# Editing an antibody against a leucine-rich repeat protein

A tyrosine, touched by loops from both antibody chains, stood out in the binding site on leucine-rich repeat-containing protein 18-like from Sinocyclocheilus. The binder was an antibody Fv, made of heavy (HC) and light (LC) variable domains.

The target sequence, possibly one domain of the protein: MQHNGEGEEEITLKMAKNALKVTVDGKRRLDLSNMAIATFPKCILKLCDIEELDLSHNLLKKIPDAIDKFVNLRLLDLHSNHLEQVPAAIGRLHNLYSLNLIRLMIQNYENKA

The starting design: VH: QVQLVQSGAEVKKPGSSVKVSCKASGGSISSSAISWVRQAPGQGLEWMGWIFSLLGLENYAQKFQGRVIITADESSNTAYMELNSLKSEDTAVYYCAKGLDNPGGIINFGNAGIFDIWGQGTMVTVSS VL: DIVLTQTPLSLPVSLGDQASISCRSSQSLLNSYGGNFLHWYLQKPGQSPKLLIYKASNRFSGVPDRFSGSGSGTDFTLKISRVEAEDLGVYFCSQNLRINSYTFGAGTKLELK

A model of the two together, with the target as the first chain:
Amino acid sequence: MQHNGEGEEEITLKMAKNALKVTVDGKRRLDLSNMAIATFPKCILKLCDIEELDLSHNLLKKIPDAIDKFVNLRLLDLHSNHLEQVPAAIGRLHNLYSLNLIRLMIQNYENKA
Amino acid sequence: QVQLVQSGAEVKKPGSSVKVSCKASGGSISSSAISWVRQAPGQGLEWMGWIFSLLGLENYAQKFQGRVIITADESSNTAYMELNSLKSEDTAVYYCAKGLDNPGGIINFGNAGIFDIWGQGTMVTVSS
Amino acid sequence: DIVLTQTPLSLPVSLGDQASISCRSSQSLLNSYGGNFLHWYLQKPGQSPKLLIYKASNRFSGVPDRFSGSGSGTDFTLKISRVEAEDLGVYFCSQNLRINSYTFGAGTKLELK
Repeated sequence: MQHNGEGEEEITLKMAKNALKVTVDGKRRLDLSNMAIATFPKCILKLCDIEELDLSHNLLKKIPDAIDKFVNLRLLDLHSNHLEQVPAAIGRLHNLYSLNLIRLMIQNYENKA
Repeated sequence: QVQLVQSGAEVKKPGSSVKVSCKASGGSISSSAISWVRQAPGQGLEWMGWIFSLLGLENYAQKFQGRVIITADESSNTAYMELNSLKSEDTAVYYCAKGLDNPGGIINFGNAGIFDIWGQGTMVTVSS
Repeated sequence: DIVLTQTPLSLPVSLGDQASISCRSSQSLLNSYGGNFLHWYLQKPGQSPKLLIYKASNRFSGVPDRFSGSGSGTDFTLKISRVEAEDLGVYFCSQNLRINSYTFGAGTKLELK
């Protein structure tokens, strides 16, 4: 969403809150997929109690260390972005079960097929 | 088929360090989690930590935090466990163990703790 | 820490007997994404442990069908329908519900009377 007429702040806290939902099994999910996001939206750190974060189909090149503030995160979907690596901070997400890295630029990972 | 071969037995004095190696063959050391698990004589199993080196991720059991360092060297296809400030109660067989694979690019971290391949074990004896 | 309590600690048998080993967890091992994260290993004398059953009830490749696992949540059972000499050794349950804390039961020694 950056520079699609909105500038670097185009994912606002209001937009993020409108993308919150509760899944059928009761999980708090934030769906920011397919929004042309080029830079991780720092405002979502205010929503750090979410259990699922979908950032797939964006233009992200890095994930910040602050990802570890999502202490309840169980699912992180990063597929179809421009990431070449993930931060070590992901290992501090002790409840994390699923990490989707499909179609990323992570070197020597077999998901390129 | 992946196989894990560990370095030989060691005798150490209290206060010293030990570094045990775990060389993979038939597959890459980096494509799944590698854990270290120890077993004191006549005792049960104790998990120490894991590394998923392709992703640059690692975790340590709280008991060993600050004393254990787990690393991997992709060029030699070898994982290492270094345990510092050894005490007599660190006398144990140390195993490396491989978690289940994650084909297809979705990492299920539950696979990291399901150990399908184990090294042969390395006896480390700590005595004065 | 999640404590796994195995009973019995020693199980004397004759060849051909049925055997049943219990593992009780101090917390539920049910993960809403992946089922029950309770696993069973056999360690024969002088050998490394070998995986038998993963996620409570799934037999690992090459494990004979006389081994079966059952249970959910906090109570789990490993059964051997007809004990053979190659089954003698120590059976461990393990859990890996969170990525930073894996634990094992104390073991059950299956031995001849």

All complexes were modelled, and all binding outcomes were predicted from them rather than measured. Numbering runs sequentially along each chain, without an antibody scheme. Binder residues carry HC or LC, and the others, including that tyrosine, Y97, belong to the target. Each round made one edit to the reference, the best design up to that point.

## Round 1: HC G110L

When HC G110L was introduced, the prediction was looser binding. The glycine, in CDR-H3, had only grazed target Y97. Leucine rested against that tyrosine, but LC Y33 lost contact with target L75, so the added bulk may have unsettled neighbouring packing. The starting design remained the reference.

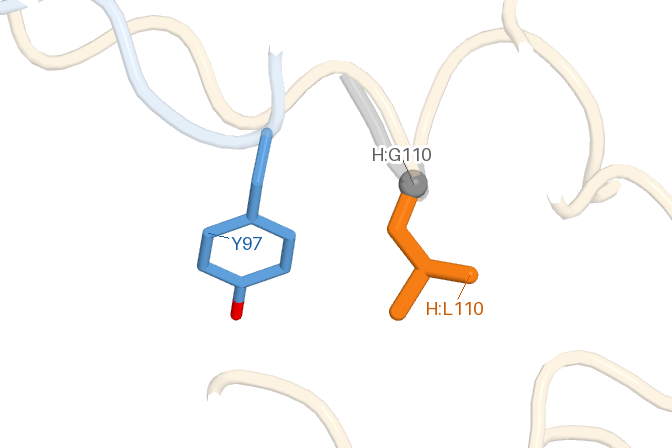
HC G110L beside target Y97, with the old residue in gray, the new side chain in orange and the target in blue. Here and below, any dashes link polar atoms that lie close in one sampled model; the text goes by what most predictions agree on, which may be fewer bonds.

## Round 2: HC F109L

With HC F109L, the computed verdict was a large impairment. This CDR-H3 phenylalanine had nestled against target L96, Y97 and L99 while its backbone hydrogen-bonded to that of Y97. Leucine kept only the L99 contact, and LC Y33 also parted from target K27. A smaller hydrophobic side chain apparently could not replace the broad ring, and the edit was dropped.

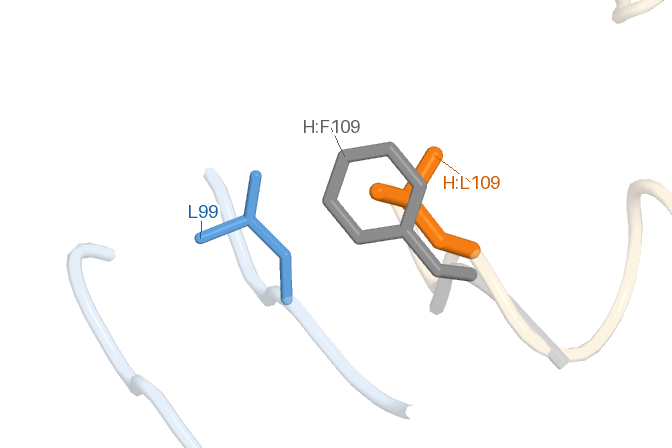
HC F109L near target L99, with the old binder superimposed on the new pose.

## Round 3: HC A112F

Predicted binding, given HC A112F, rose. Neither alanine nor phenylalanine at this CDR-H3 position touched the target consistently, although HC L55 in CDR-H2 gained a contact with target V86. The ring may have supported the loops from within the antibody, but the contacts did not establish a cause. This design became the reference.

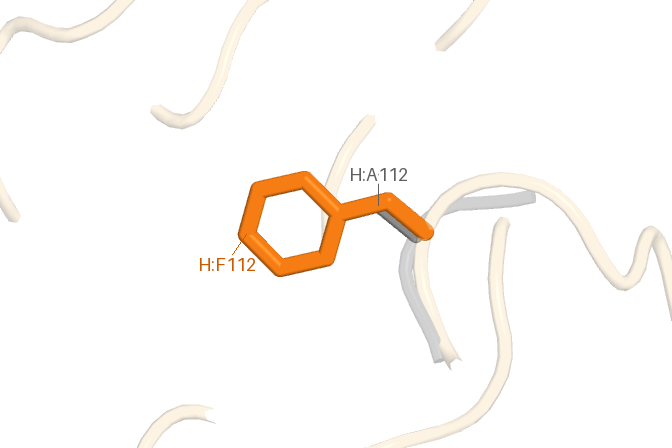
HC A112F, with no target residue near enough to draw.

## Round 4: HC F109I

Introducing HC F109I gave much looser predicted binding. Phenylalanine had engaged target L96, Y97 and L99, whereas the isoleucine design could not be placed reliably, leaving its contacts uncertain. Isoleucine branches close to the backbone and may have fitted poorly where a flat ring had lain. The reference stood.

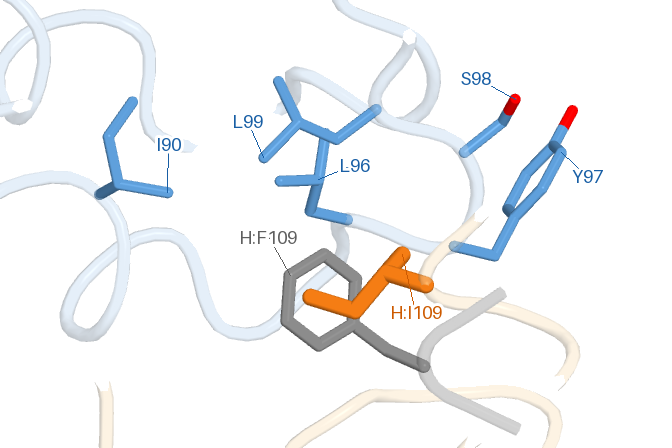
HC F109I with target I90, L96, Y97, S98 and L99.

## Round 5: LC R98Y

For LC R98Y, the predicted verdict was severe impairment. The arginine, in CDR-L3, had hydrogen-bonded to target N95, and tyrosine merely leaned against it. An asparagine offers both donors and acceptors, so packing was probably a poor exchange for a polar partner. Arginine was retained.

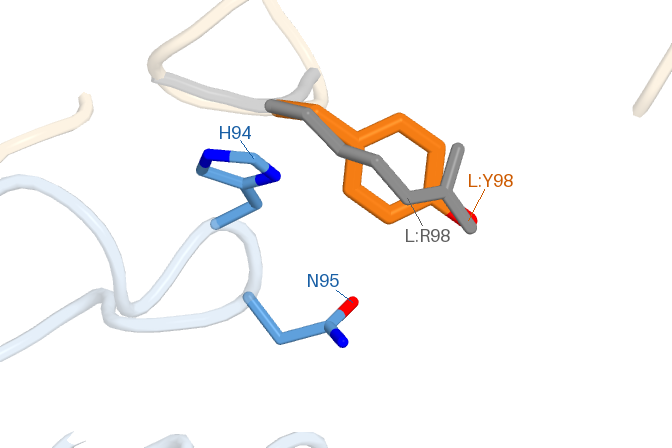
LC R98Y beside target H94 and N95.

## Round 6: HC F109Y

Modelled binding, given HC F109Y, dropped sharply. Tyrosine preserved the packing with target L96, Y97 and L99 and the backbone bond to Y97, while HC L57 lost touch with target I90. These contacts hardly explained so large a fall. One possibility is that the added hydroxyl lacked room or a hydrogen-bond partner among the hydrophobic side chains. The edit was discarded.

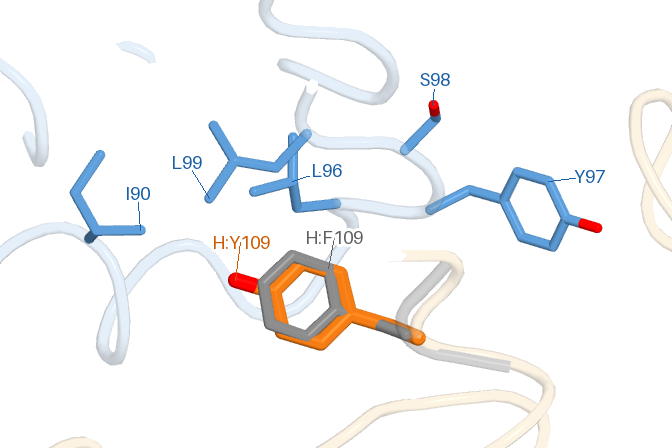
HC F109Y with target I90, L96, Y97, S98 and L99.

## Round 7: LC F37L

Once LC F37L was introduced, the model showed tighter binding. Leucine, in CDR-L1, lay against target Y97 as phenylalanine had, and LC N31 now reached that tyrosine too. Contacts seen in the starting design also returned: HC L54 with target N108, and HC I107 with target Y109. The smaller side chain may have let the loop settle around Y97. The edit joined HC A112F in the new reference.

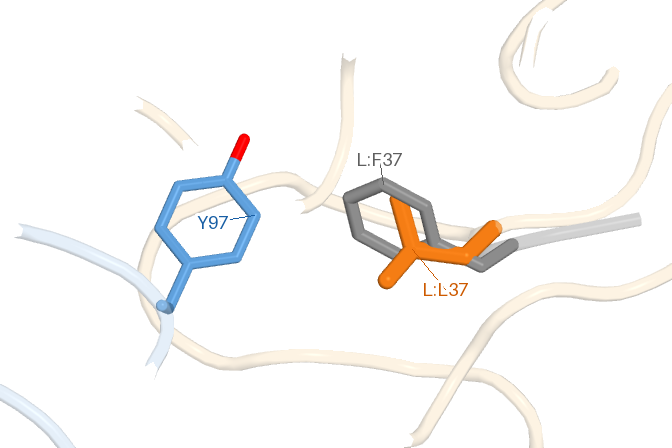
LC F37L beside target Y97.

## Round 8: HC F109I

When HC F109I was tried on this reference, the computed verdict was again a large impairment. Isoleucine held the backbone bond to target Y97 and touched L96, but gave up the ring's packing against Y97 and L99. This suggested that backbone pairing alone could not satisfy the position. Phenylalanine stayed.

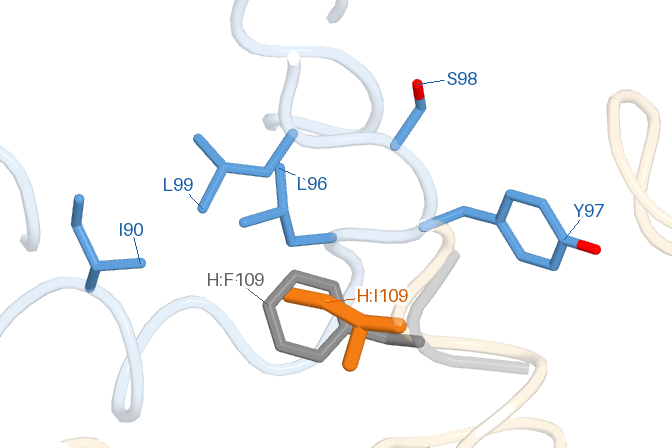
HC F109I among target I90, L96, Y97, S98 and L99.

## Round 9: LC R98Q

Predicted binding, given LC R98Q, stayed about level. Glutamine hydrogen-bonded to target N95 as arginine had, although HC L54, HC L55 and HC I107 lost contacts with target N108, I106 and Y109, respectively. Read beside round 5, this implied that the hydrogen bond mattered more than the positive charge. The reference was unchanged.

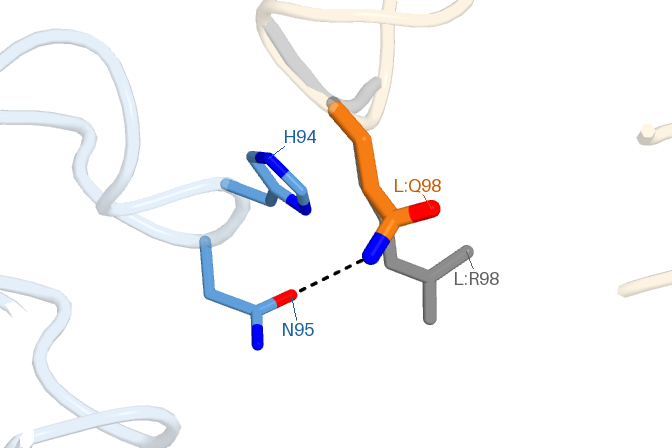
LC R98Q beside target H94 and N95.

## Round 10: HC G105M

When HC G105M was introduced, computed binding held roughly steady. Methionine kept the CDR-H3 glycine's backbone bond to target L101 and added packing against L101, I102 and Y109. Meanwhile HC L55 separated from target I106, and HC I107 from target Y109. The gains and losses may have cancelled, and the edit was not carried forward.

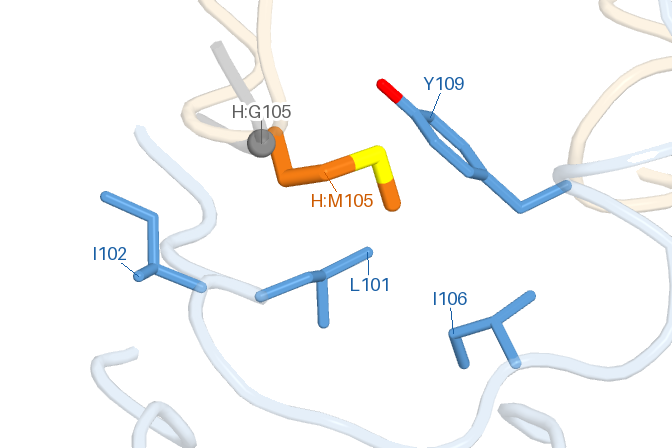
HC G105M with target L101, I102, I106 and Y109.

## Round 11: HC F109L

With HC F109L on the current reference, the predicted verdict was impairment. This time leucine retained target L96, Y97 and the backbone bond, but missed L99. HC L54 also lost target N108 and Y109, and HC I107 lost Y109. In neither attempt did leucine span the whole patch covered by the ring, a likely reason for its showing. The edit was set aside.

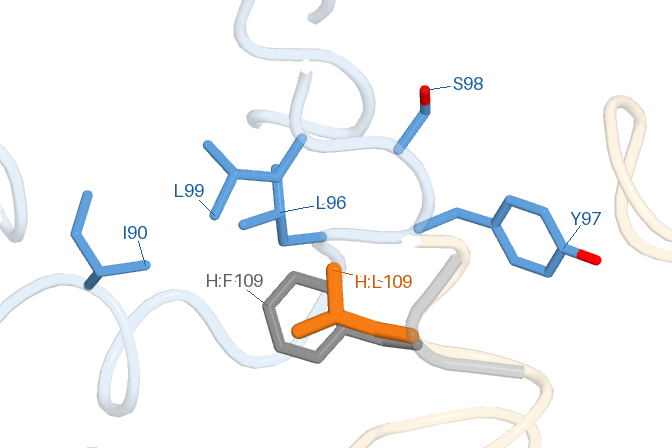
HC F109L with target I90, L96, Y97, S98 and L99.

## Round 12: HC F109M

Expected binding, given HC F109M, dropped. Methionine kept target L96, Y97 and the backbone bond, but it too fell short of L99. Elsewhere HC L57 gained target G91, while HC I107 lost target Y109. Flexibility seemed no substitute for the ring's shape, and the reference held.

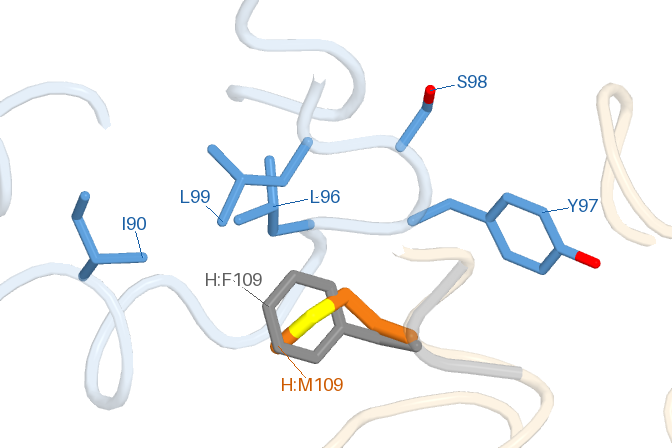
HC F109M with target I90, L96, Y97, S98 and L99.

## Round 13: HC G110L

Introducing HC G110L into the current reference gave much looser predicted binding. Leucine again pressed on target Y97 where glycine had only brushed it. LC N31 lost its contact with Y97, and LC Y33 once more lost target L75. The pattern suggested that bulk here crowded CDR-L1, and glycine was kept.

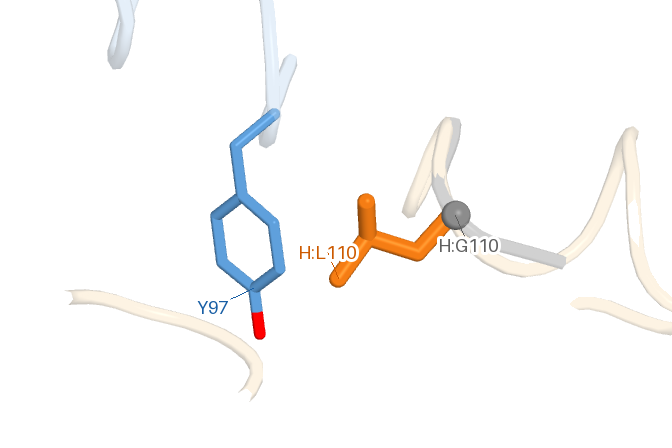
HC G110L beside target Y97.

## Round 14: HC N59T

For HC N59T, the computed verdict was essentially no change. Threonine, in CDR-H2, reproduced the asparagine's hydrogen bond to the backbone of target G91, so either small polar residue appeared adequate. HC E74 came near the like-charged target E110, HC L54 lost target N108, and HC I107 lost target Y109, all without a clear net cost. The edit was not adopted.

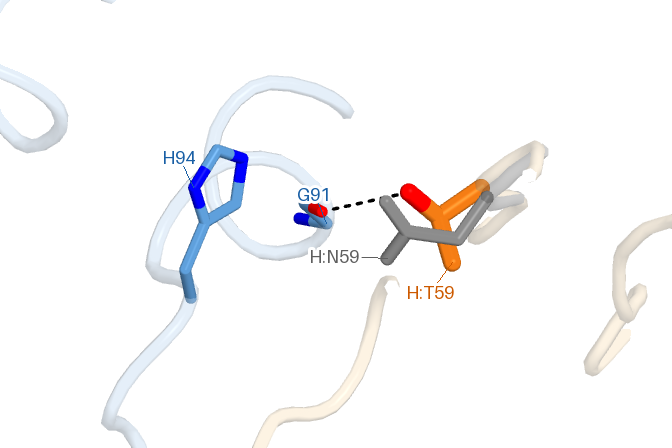
HC N59T beside target G91 and H94.

## The final design

The best design carried HC A112F and LC F37L. It was predicted to bind far better than the start, and its interface was modelled with confidence.

Its sequence: VH: QVQLVQSGAEVKKPGSSVKVSCKASGGSISSSAISWVRQAPGQGLEWMGWIFSLLGLENYAQKFQGRVIITADESSNTAYMELNSLKSEDTAVYYCAKGLDNPGGIINFGNFGIFDIWGQGTMVTVSS VL: DIVLTQTPLSLPVSLGDQASISCRSSQSLLNSYGGNLLHWYLQKPGQSPKLLIYKASNRFSGVPDRFSGSGSGTDFTLKISRVEAEDLGVYFCSQNLRINSYTFGAGTKLELK

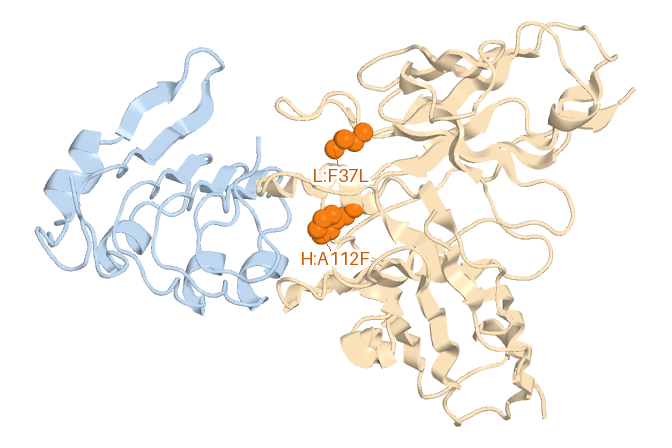
The whole final complex, with the target in pale blue, the binder in pale orange and the side chains changed by HC A112F and LC F37L as orange spheres.

## What this target wants from a binder

The predictions favored a CDR-H3 paired backbone to backbone with the target, through HC G105 to L101, HC I107 to L99 and HC F109 to Y97. HC 109 did best as phenylalanine, spanning target L96, Y97 and L99. Around Y97, they preferred glycine at HC 110 and leucine at LC 37. Phenylalanine at HC 112 helped, apparently indirectly.

At the polar positions, they favored keeping hydrogen bonds: arginine or glutamine at LC 98 for target N95, and asparagine or threonine at HC 59 for target G91. The CDR-H2 leucines, LC Y33 by target K27 and E52, and LC I99 and LC N100 at target H94 also carried the interface, but were never varied.

The predictions argued against leucine, isoleucine, methionine or tyrosine at HC 109, leucine at HC 110 and tyrosine at LC 98. Added packing brought no predicted benefit when it cost contacts already in place.